The binder covers a surface made of a short strand, the long histidine-rich loop that follows it, and neighbouring residues from nearer the C-terminus. This surface belongs to an AraC family transcriptional regulator from Betaproteobacteria, of which the sequence below may be a single domain. The binder is a nanobody (VHH).

Target sequence: MTLYSTFEAFKAAAEEEGFDEVLVREWGPLHETAEHEHPFDVRAQMVSGDFWLTLNGQTQHLKPGDTFRVPRHTRHSEKYGPAGATFWAARAN

Starting nanobody: QVQLVESGGGSVQAGGSLRLSCAASGSTSSISVVGWFRQAPGKEREGVAALNVRSGYKYYANSVKGRFTVSLDNAKNTVYLQMNSLKPEDTALYYCAAYAYYYDDDYDFYFESYWGQGTQVTVSA

Predicted starting complex, target first:
Amino acid sequence: MTLYSTFEAFKAAAEEEGFDEVLVREWGPLHETAEHEHPFDVRAQMVSGDFWLTLNGQTQHLKPGDTFRVPRHTRHSEKYGPAGATFWAARAN
Amino acid sequence: QVQLVESGGGSVQAGGSLRLSCAASGSTSSISVVGWFRQAPGKEREGVAALNVRSGYKYYANSVKGRFTVSLDNAKNTVYLQMNSLKPEDTALYYCAAYAYYYDDDYDFYFESYWGQGTQVTVSA
């Protein structure tokens, strides 16, 4: 498991692995999403806050330094903690 | 645009109670979360309580659990913070904040936060 200390390092590594869109994503306190999906793969690293990802009927609690993946066309839902969350996301379109 | 107005602050002796109000006006239909924060002199601002107005989920900081209760009056677009068993350590400027999420398409969205000016709470020993 490789953790990056800067967005630039995360982005460079993701692009080398074939991800073509790399973003900083920020979420406010206690935000919840409905179940949804997207047509791209996501690989991400948590930077701050708390995030609960529900995917395939299982919920992961993700904290700073944790990584996660959401494959394309996978139904998932999201809940964010009282301080919100920030993660770096790499997308493969 | 959302405007938030706090009220209900004041001075009280330890063990007393106060009820803060956060009245929201403007384009409030996108608000999904309202939170209460406080900042004491010389300290960082901290989250105290919050309410997800869609799910009803409530959050409380450990320092206030069992003493503070957050609630919503939908008819008045107002969120309340009932503060019981107040301690000198609760002395702070209390703010409400509202979080609105906007969707541009299926995969992209952003959020905005709106803040009131704050209401002072002072608890005497």

Residues are numbered sequentially along each chain, without an antibody numbering scheme. All structures and effects come from comparing computed models of the complex, not from measurement. Each mutant is made from, and compared with, the best design so far, called the parent sequence.

## Mutant 1

Nanobody asparagine 52 to tyrosine and serine 55 to arginine in CDR2 are combined with phenylalanine 109 to threonine in CDR3. The starting nanobody cannot be placed reliably on the target, so the old residues have no assignable contacts. Predicted affinity is lower. The mutant's placement is also uncertain, leaving the cause unknown.

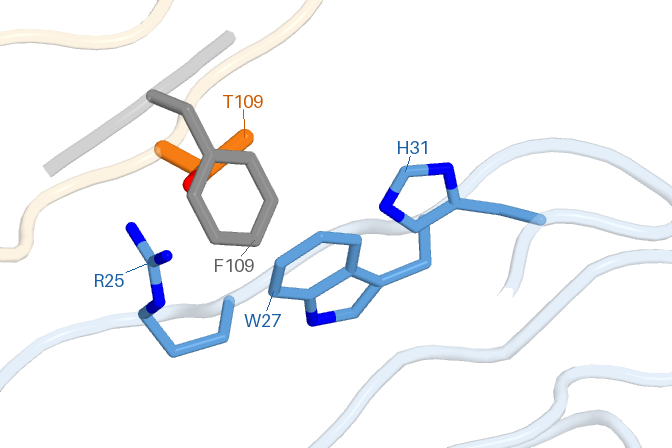
Phenylalanine 109 to threonine, with the old side chain in gray, the new one in orange and target Arg25, Trp27 and His31 in blue. Throughout, dashed lines are the polar contacts of just the one model drawn; the text follows the consensus of the predictions, so the two can differ.

## Mutant 2

Valine 33 to glutamine, tyrosine 57 to valine and tyrosine 99 to serine alter CDR1, CDR2 and CDR3, respectively. The set is predicted to impair binding. It removes nonpolar and aromatic surface, but without a reliable complex this is only a possible explanation.

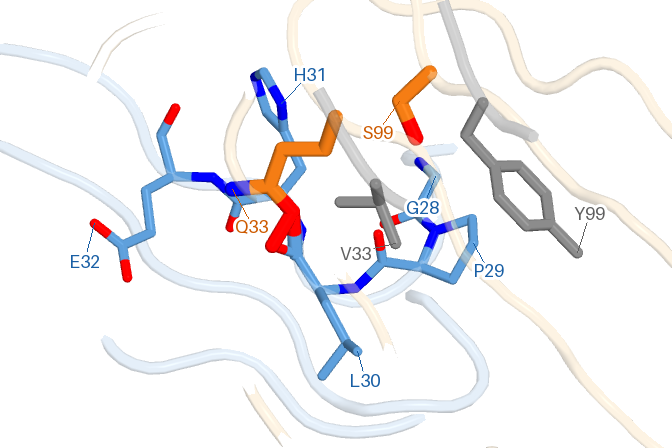
Valine 33 to glutamine and tyrosine 99 to serine, with target Gly28 to Glu32.

## Mutant 3

Alanine 100 to isoleucine enlarges a small CDR3 side chain. The mutation is predicted to be tolerated, with no clear gain, and is not kept. The binding mode remains unresolved.

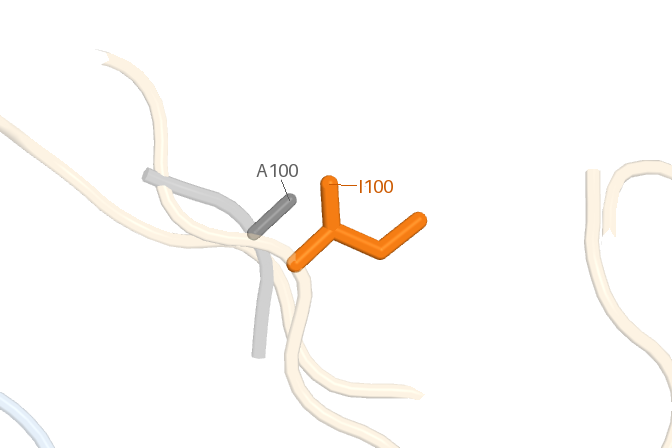
Alanine 100 to isoleucine, with no target residue near enough to draw.

## Mutant 4

Serine 32 to threonine in CDR1 accompanies asparagine 52 to aspartate in CDR2 and tyrosine 101 to lysine in CDR3. The modelled interaction gets weaker. There are no dependable contacts to show whether the new charges or the lost ring matter.

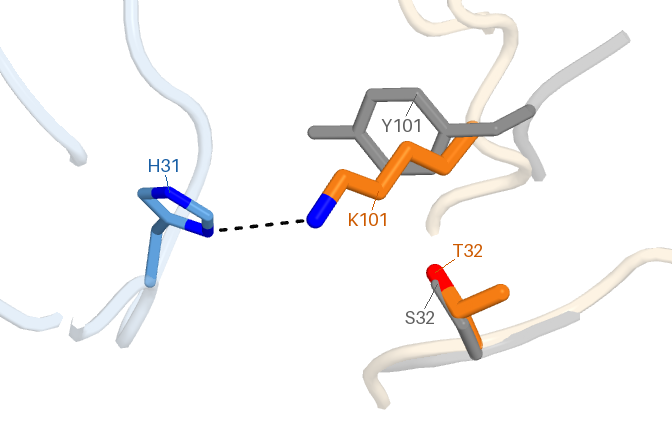
Tyrosine 101 to lysine and serine 32 to threonine, with target His31 and the old binder laid onto the new pose.

## Mutant 5

Serine 55 to tyrosine adds a ring to CDR2, while tyrosine 107 to leucine removes one from CDR3. The pair is computed to be unfavorable, and the structure is too uncertain to suggest why.

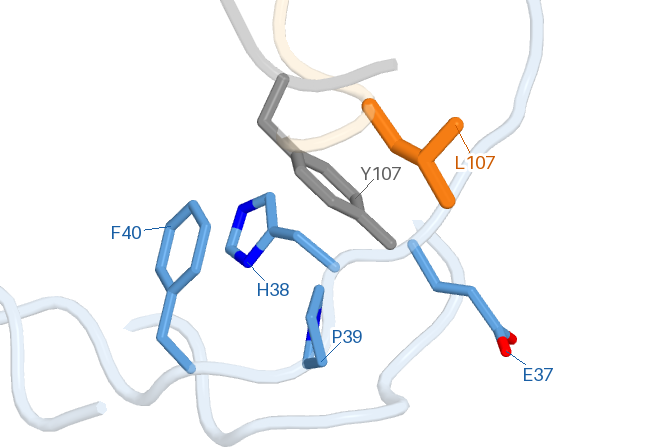
Tyrosine 107 to leucine, with target Glu37, His38, Pro39 and Phe40.

## Mutant 6

Tyrosine 103 to phenylalanine removes a hydroxyl from CDR3. Predicted affinity is essentially unchanged, and the nanobody still has no settled position. The tyrosine stays.

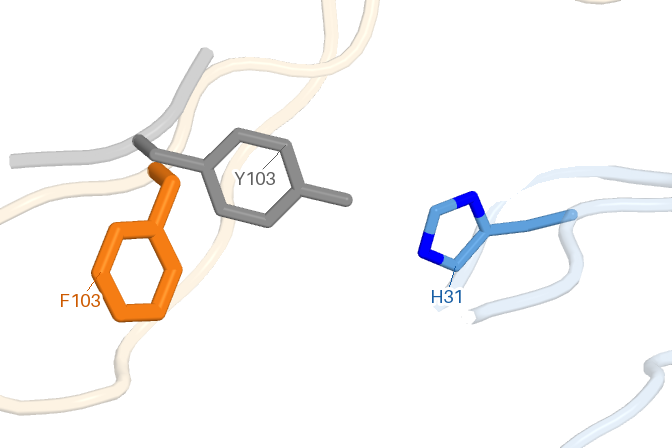
Tyrosine 103 to phenylalanine, with target His31.

## Mutant 7

Valine 33 to threonine makes a CDR1 side chain more polar while preserving its branched shape. The change is computed to be neutral. Placement remains doubtful, and the starting nanobody is still the parent sequence.

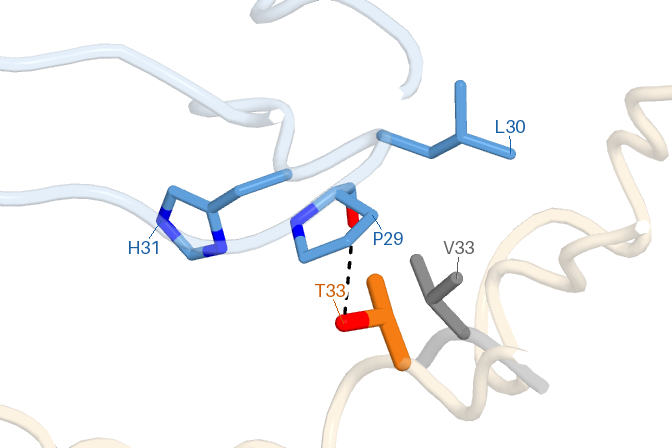
Valine 33 to threonine, with target Pro29, Leu30 and His31.

## Mutant 8

Phenylalanine 109 to tyrosine and phenylalanine 111 to glutamine introduce polar groups into CDR3. Together they are predicted to improve binding, and both enter the parent sequence.

The nanobody now adopts a well-defined pose. Its Tyr109 lies against target Trp27, His31, Thr33 and His36, makes a backbone hydrogen bond to Arg25, and hydrogen-bonds to the backbone of Ala34. Nanobody Gln111 rests on target Trp27 and hydrogen-bonds to the backbone of Glu26 and Gly28. Phenylalanine side chains cannot form such bonds, so the new polar groups probably help fix the loop in place. Neither mutation can be credited alone.

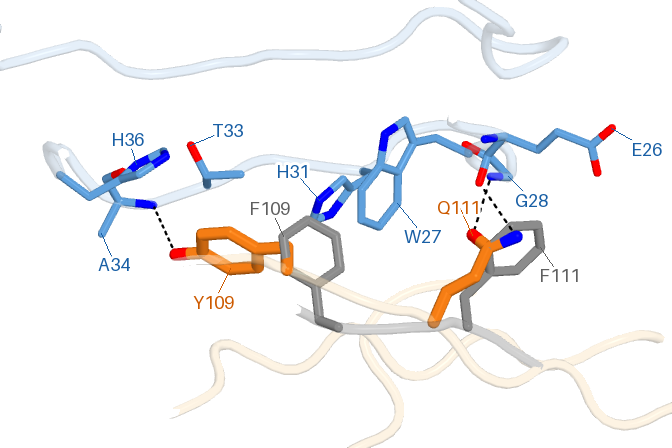
Phenylalanine 109 to tyrosine and phenylalanine 111 to glutamine, with target residues including Glu26, Trp27, Gly28, His31 and Ala34.

## Mutant 9

Tyrosine 110 to lysine replaces a CDR3 ring that only grazes target Arg25 and Trp27. Predicted affinity is higher, and the mutation is kept. The lysine merely brushes Trp27, so direct contacts do not explain the gain.

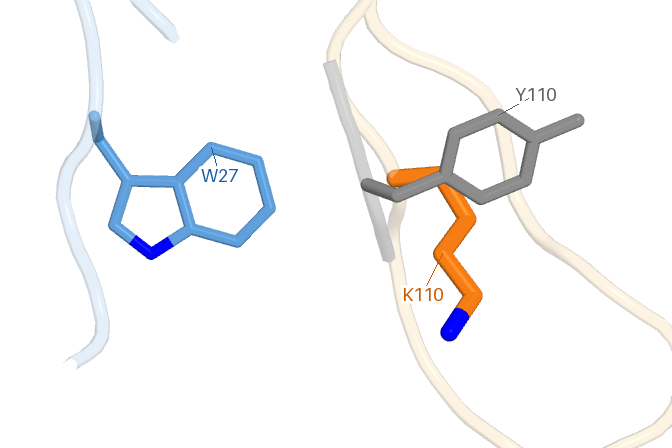
Tyrosine 110 to lysine, with target Trp27.

## Mutant 10

Tyrosine 59 to arginine is paired with tyrosine 101 to valine. In CDR2, Tyr59 touches target Pro82. In CDR3, Tyr101 lies against target Trp27, Gly28 and His31 and hydrogen-bonds to the backbone of Gly28 and Pro29.

The pair is predicted to be severely damaging, and the defined pose is lost. Valine can reproduce neither the reach nor the hydroxyl of Tyr101, which is a plausible cause, although Arg59 may contribute.

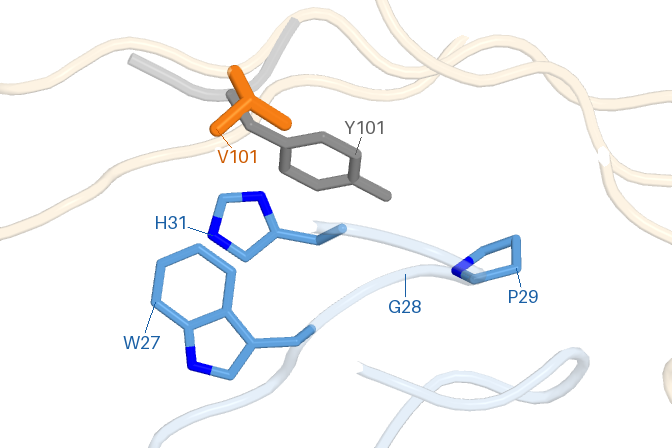
Tyrosine 101 to valine, with target Trp27, Gly28, Pro29 and His31.

## Mutant 11

Asparagine 52 to arginine changes a CDR2 residue that hydrogen-bonds to the backbone of target Leu30. The modelled interaction gets stronger, and Arg52 is carried forward. It preserves that bond and also reaches target Glu32, lying against it and forming a salt bridge. The added length and complementary charge probably account for the gain.

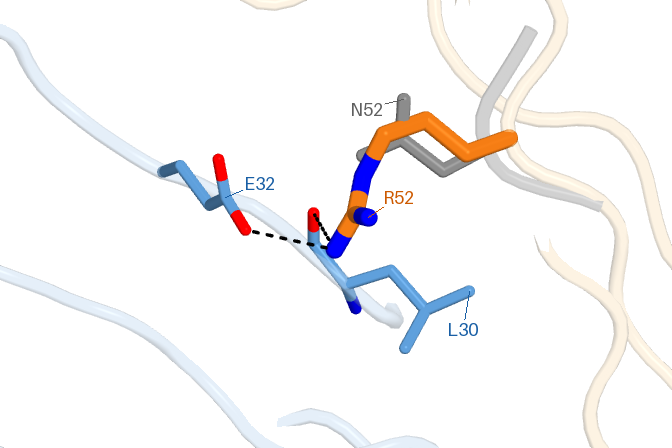
Asparagine 52 to arginine, with target Leu30 and Glu32.

## Mutant 12

CDR3 receives tyrosine 101 to glycine, tyrosine 103 to methionine and tyrosine 109 to valine. The rings at 101 and 109 both meet target Trp27 and His31, while Tyr103 touches target His36. Predicted affinity is far lower.

Gly101 makes no persistent contact, whereas Met103 still touches target His36. Val109 retains target Arg25, Trp27 and His36 but loses His31, Thr33 and the bond to Ala34. Nanobody Gln111 gains contact with target His31 and loses its bond to Glu26. Stripping the rings from around Trp27 and His31 is the likeliest cause.

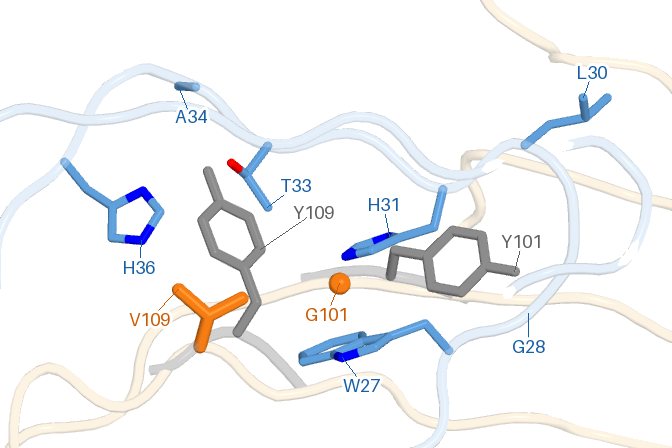
Tyrosine 109 to valine and tyrosine 101 to glycine, with target residues including Trp27, Gly28, His31 and His36.

## Mutant 13

Tyrosine 103 to aspartate, aspartate 108 to glutamine and tyrosine 109 to tryptophan are combined. Both tyrosines touch target His36, and nanobody Asp108 forms salt bridges with target Arg25 and Arg91. The combination is computed to be unfavorable.

Asp103 has no stable partner, and Gln108 only skims target Glu21, Arg25 and Arg91. Trp109 keeps much of the tyrosine's site but loses target His36 and the bond to Ala34. Elsewhere, nanobody Tyr107 gains target Phe40, and Val33 leaves target Pro29. The lost charge pairing and His36 contacts may both contribute.

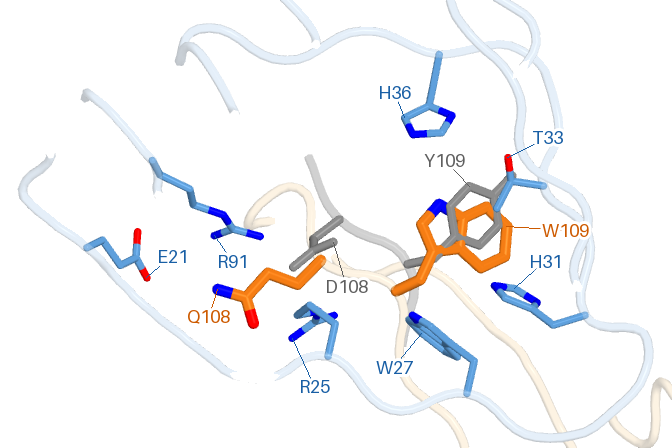
Tyrosine 109 to tryptophan and aspartate 108 to glutamine, with target residues including Arg25, Trp27, His36 and Arg91.

## Mutant 14

The mutations are tyrosine 103 to tryptophan, tyrosine 107 to leucine and tyrosine 109 to phenylalanine. Tyr107 rests on target His38 and Pro39, while the other tyrosines share target His36. The set is predicted to impair binding.

Trp103 still meets target His36, but Leu107 retains only target Pro39. Phe109 preserves the ring contacts without the bond to target Ala34, and nanobody Val33 again leaves target Pro29. The missing hydroxyl and His38 contact are plausible, unseparated causes.

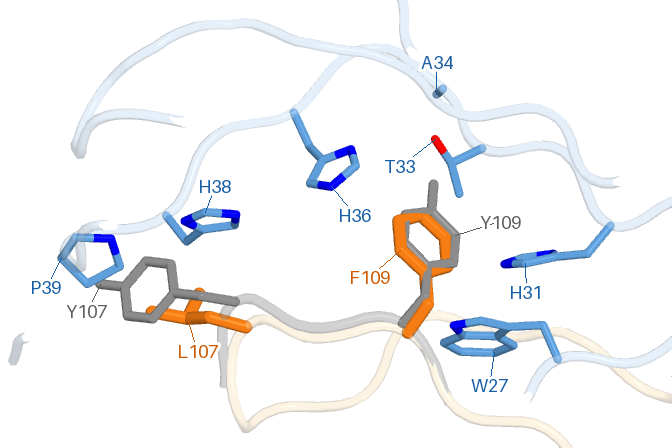
Tyrosine 109 to phenylalanine and tyrosine 107 to leucine, with target residues including Trp27, Ala34, His38 and Pro39.

## Mutant 15

Tyrosine 101 to arginine, tyrosine 103 to arginine and tyrosine 109 to histidine replace the rings covering target Trp27, His31 and His36. The modelled interaction gets much weaker, and the nanobody can no longer be placed reliably. As with mutant 12, the result suggests that this patch depends on the tyrosines as a group.

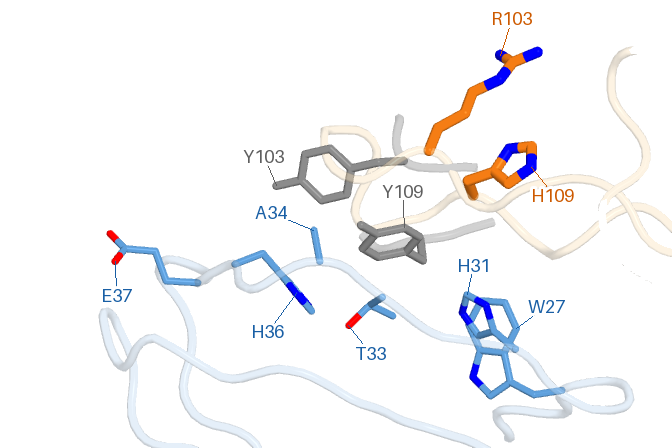
Tyrosine 109 to histidine and tyrosine 103 to arginine, laid onto the earlier design's pose, with target residues including Trp27, His31 and His36.

## Mutant 16

Serine 113 to glutamate alters a CDR3 position with no lasting target contact. It is predicted to be advantageous and joins the parent sequence. The glutamate finds no steady partner either, and nanobody Val33 loses contact with target Pro29, so the contacts leave the gain unexplained.

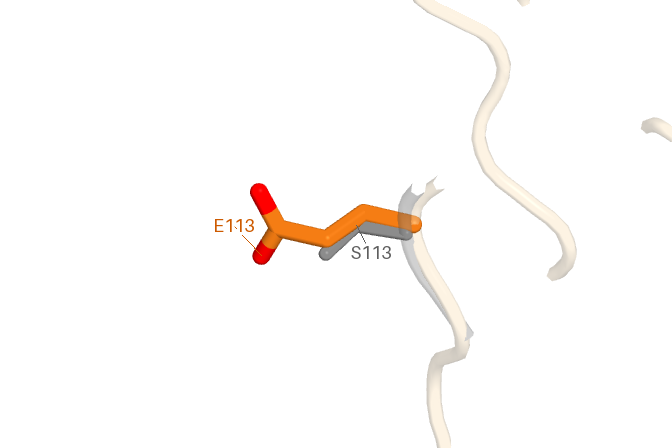
Serine 113 to glutamate, with no target residue within drawing range.

## Mutant 17

Lysine 58 to glycine removes a CDR2 side chain that does not consistently touch the target. Predicted affinity is about the same, and the lysine stays. Gly58 is likewise unengaged. Nanobody Val33, Phe37 and Ala50 gain contact with target Pro29 while Tyr57 leaves target Leu30, with no evident net benefit.

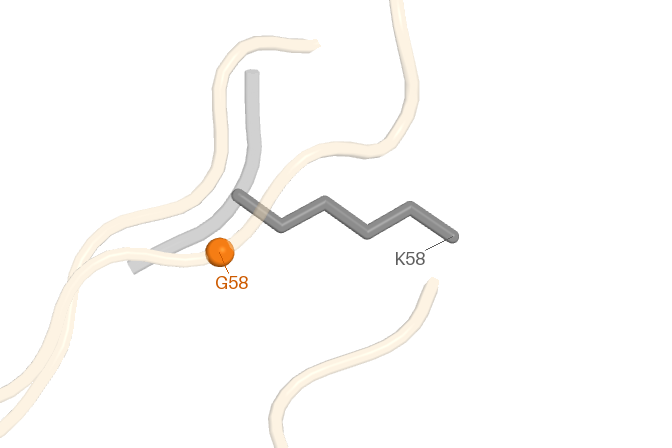
Lysine 58 to glycine, with no target residue close enough to show.

## Mutant 18

Serine 30 to arginine in CDR1 is combined with tyrosine 57 to aspartate in CDR2 and alanine 100 to isoleucine in CDR3. Only Tyr57 has a steady contact, with target Leu30. The set is computed to be favorable and is retained.

None of the new residues engages the target persistently. Nanobody Val33 regains target Pro29, but that contact has not tracked earlier outcomes, so the reason is unclear. Ile100 was neutral alone in mutant 3, although in a different background.

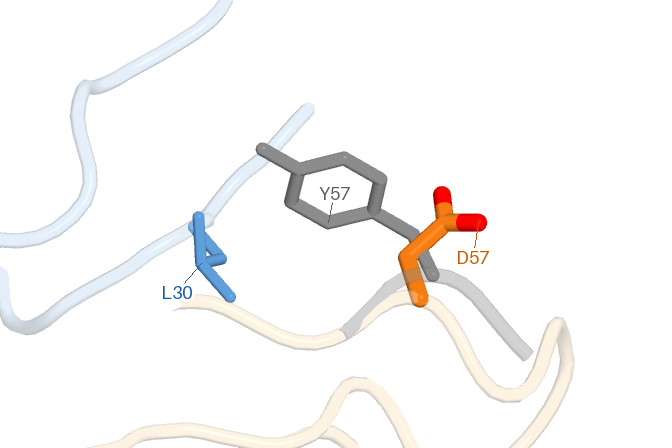
Tyrosine 57 to aspartate, with target Leu30.

## Final design

Mutant 18 is the best design overall, with a confidently modelled interface and far higher predicted affinity than the start. It carries the new residues Arg30, Arg52, Asp57, Ile100, Tyr109, Lys110, Gln111 and Glu113.

Final nanobody: QVQLVESGGGSVQAGGSLRLSCAASGSTSRISVVGWFRQAPGKEREGVAALRVRSGDKYYANSVKGRFTVSLDNAKNTVYLQMNSLKPEDTALYYCAAYIYYYDDDYDYKQEEYWGQGTQVTVSA

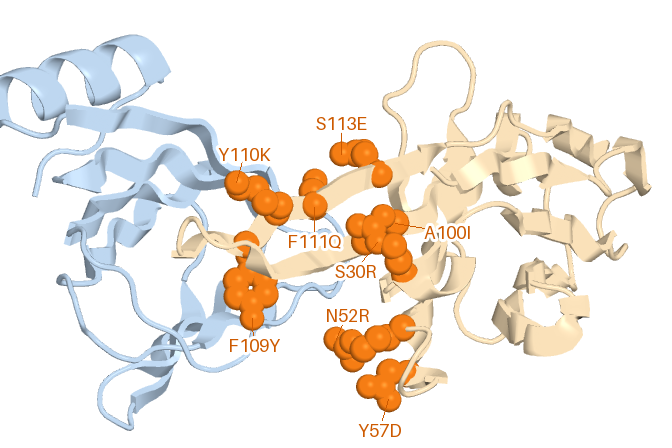
The final complex, with the target in pale blue, the nanobody in pale orange and side chains that differ from the start as orange spheres.

## What the predictions favor

The predictions favor a CDR3 that covers target Trp27 and His31 while hydrogen-bonding to the surrounding backbone. Tyrosines at nanobody positions 101 and 109 supply both a ring and a hydroxyl, and glutamine at 111 adds an amide. Nanobody Tyr103 and Tyr107 extend the cover to target His36, His38 and Pro39.

Around this core, the models favor complementary charges: aspartate at 108 facing target Arg25 and Arg91, and arginine at 52 facing target Glu32. Nanobody Val33, Ala50 and Tyr99 offer nonpolar surface to the target's Pro29 and Leu30 segment, and Tyr59 meets target Pro82. Lys110, Glu113 and the combination of Arg30, Asp57 and Ile100 are also favored, without a clear structural reason.

The changes to avoid are chiefly small or charged replacements for Tyr101, which feature in all the largest predicted losses. Sets that replace Tyr109, including those that also neutralize Asp108 or shrink Tyr107, are disfavored too. Because these mutations come in combinations, their individual costs remain uncertain.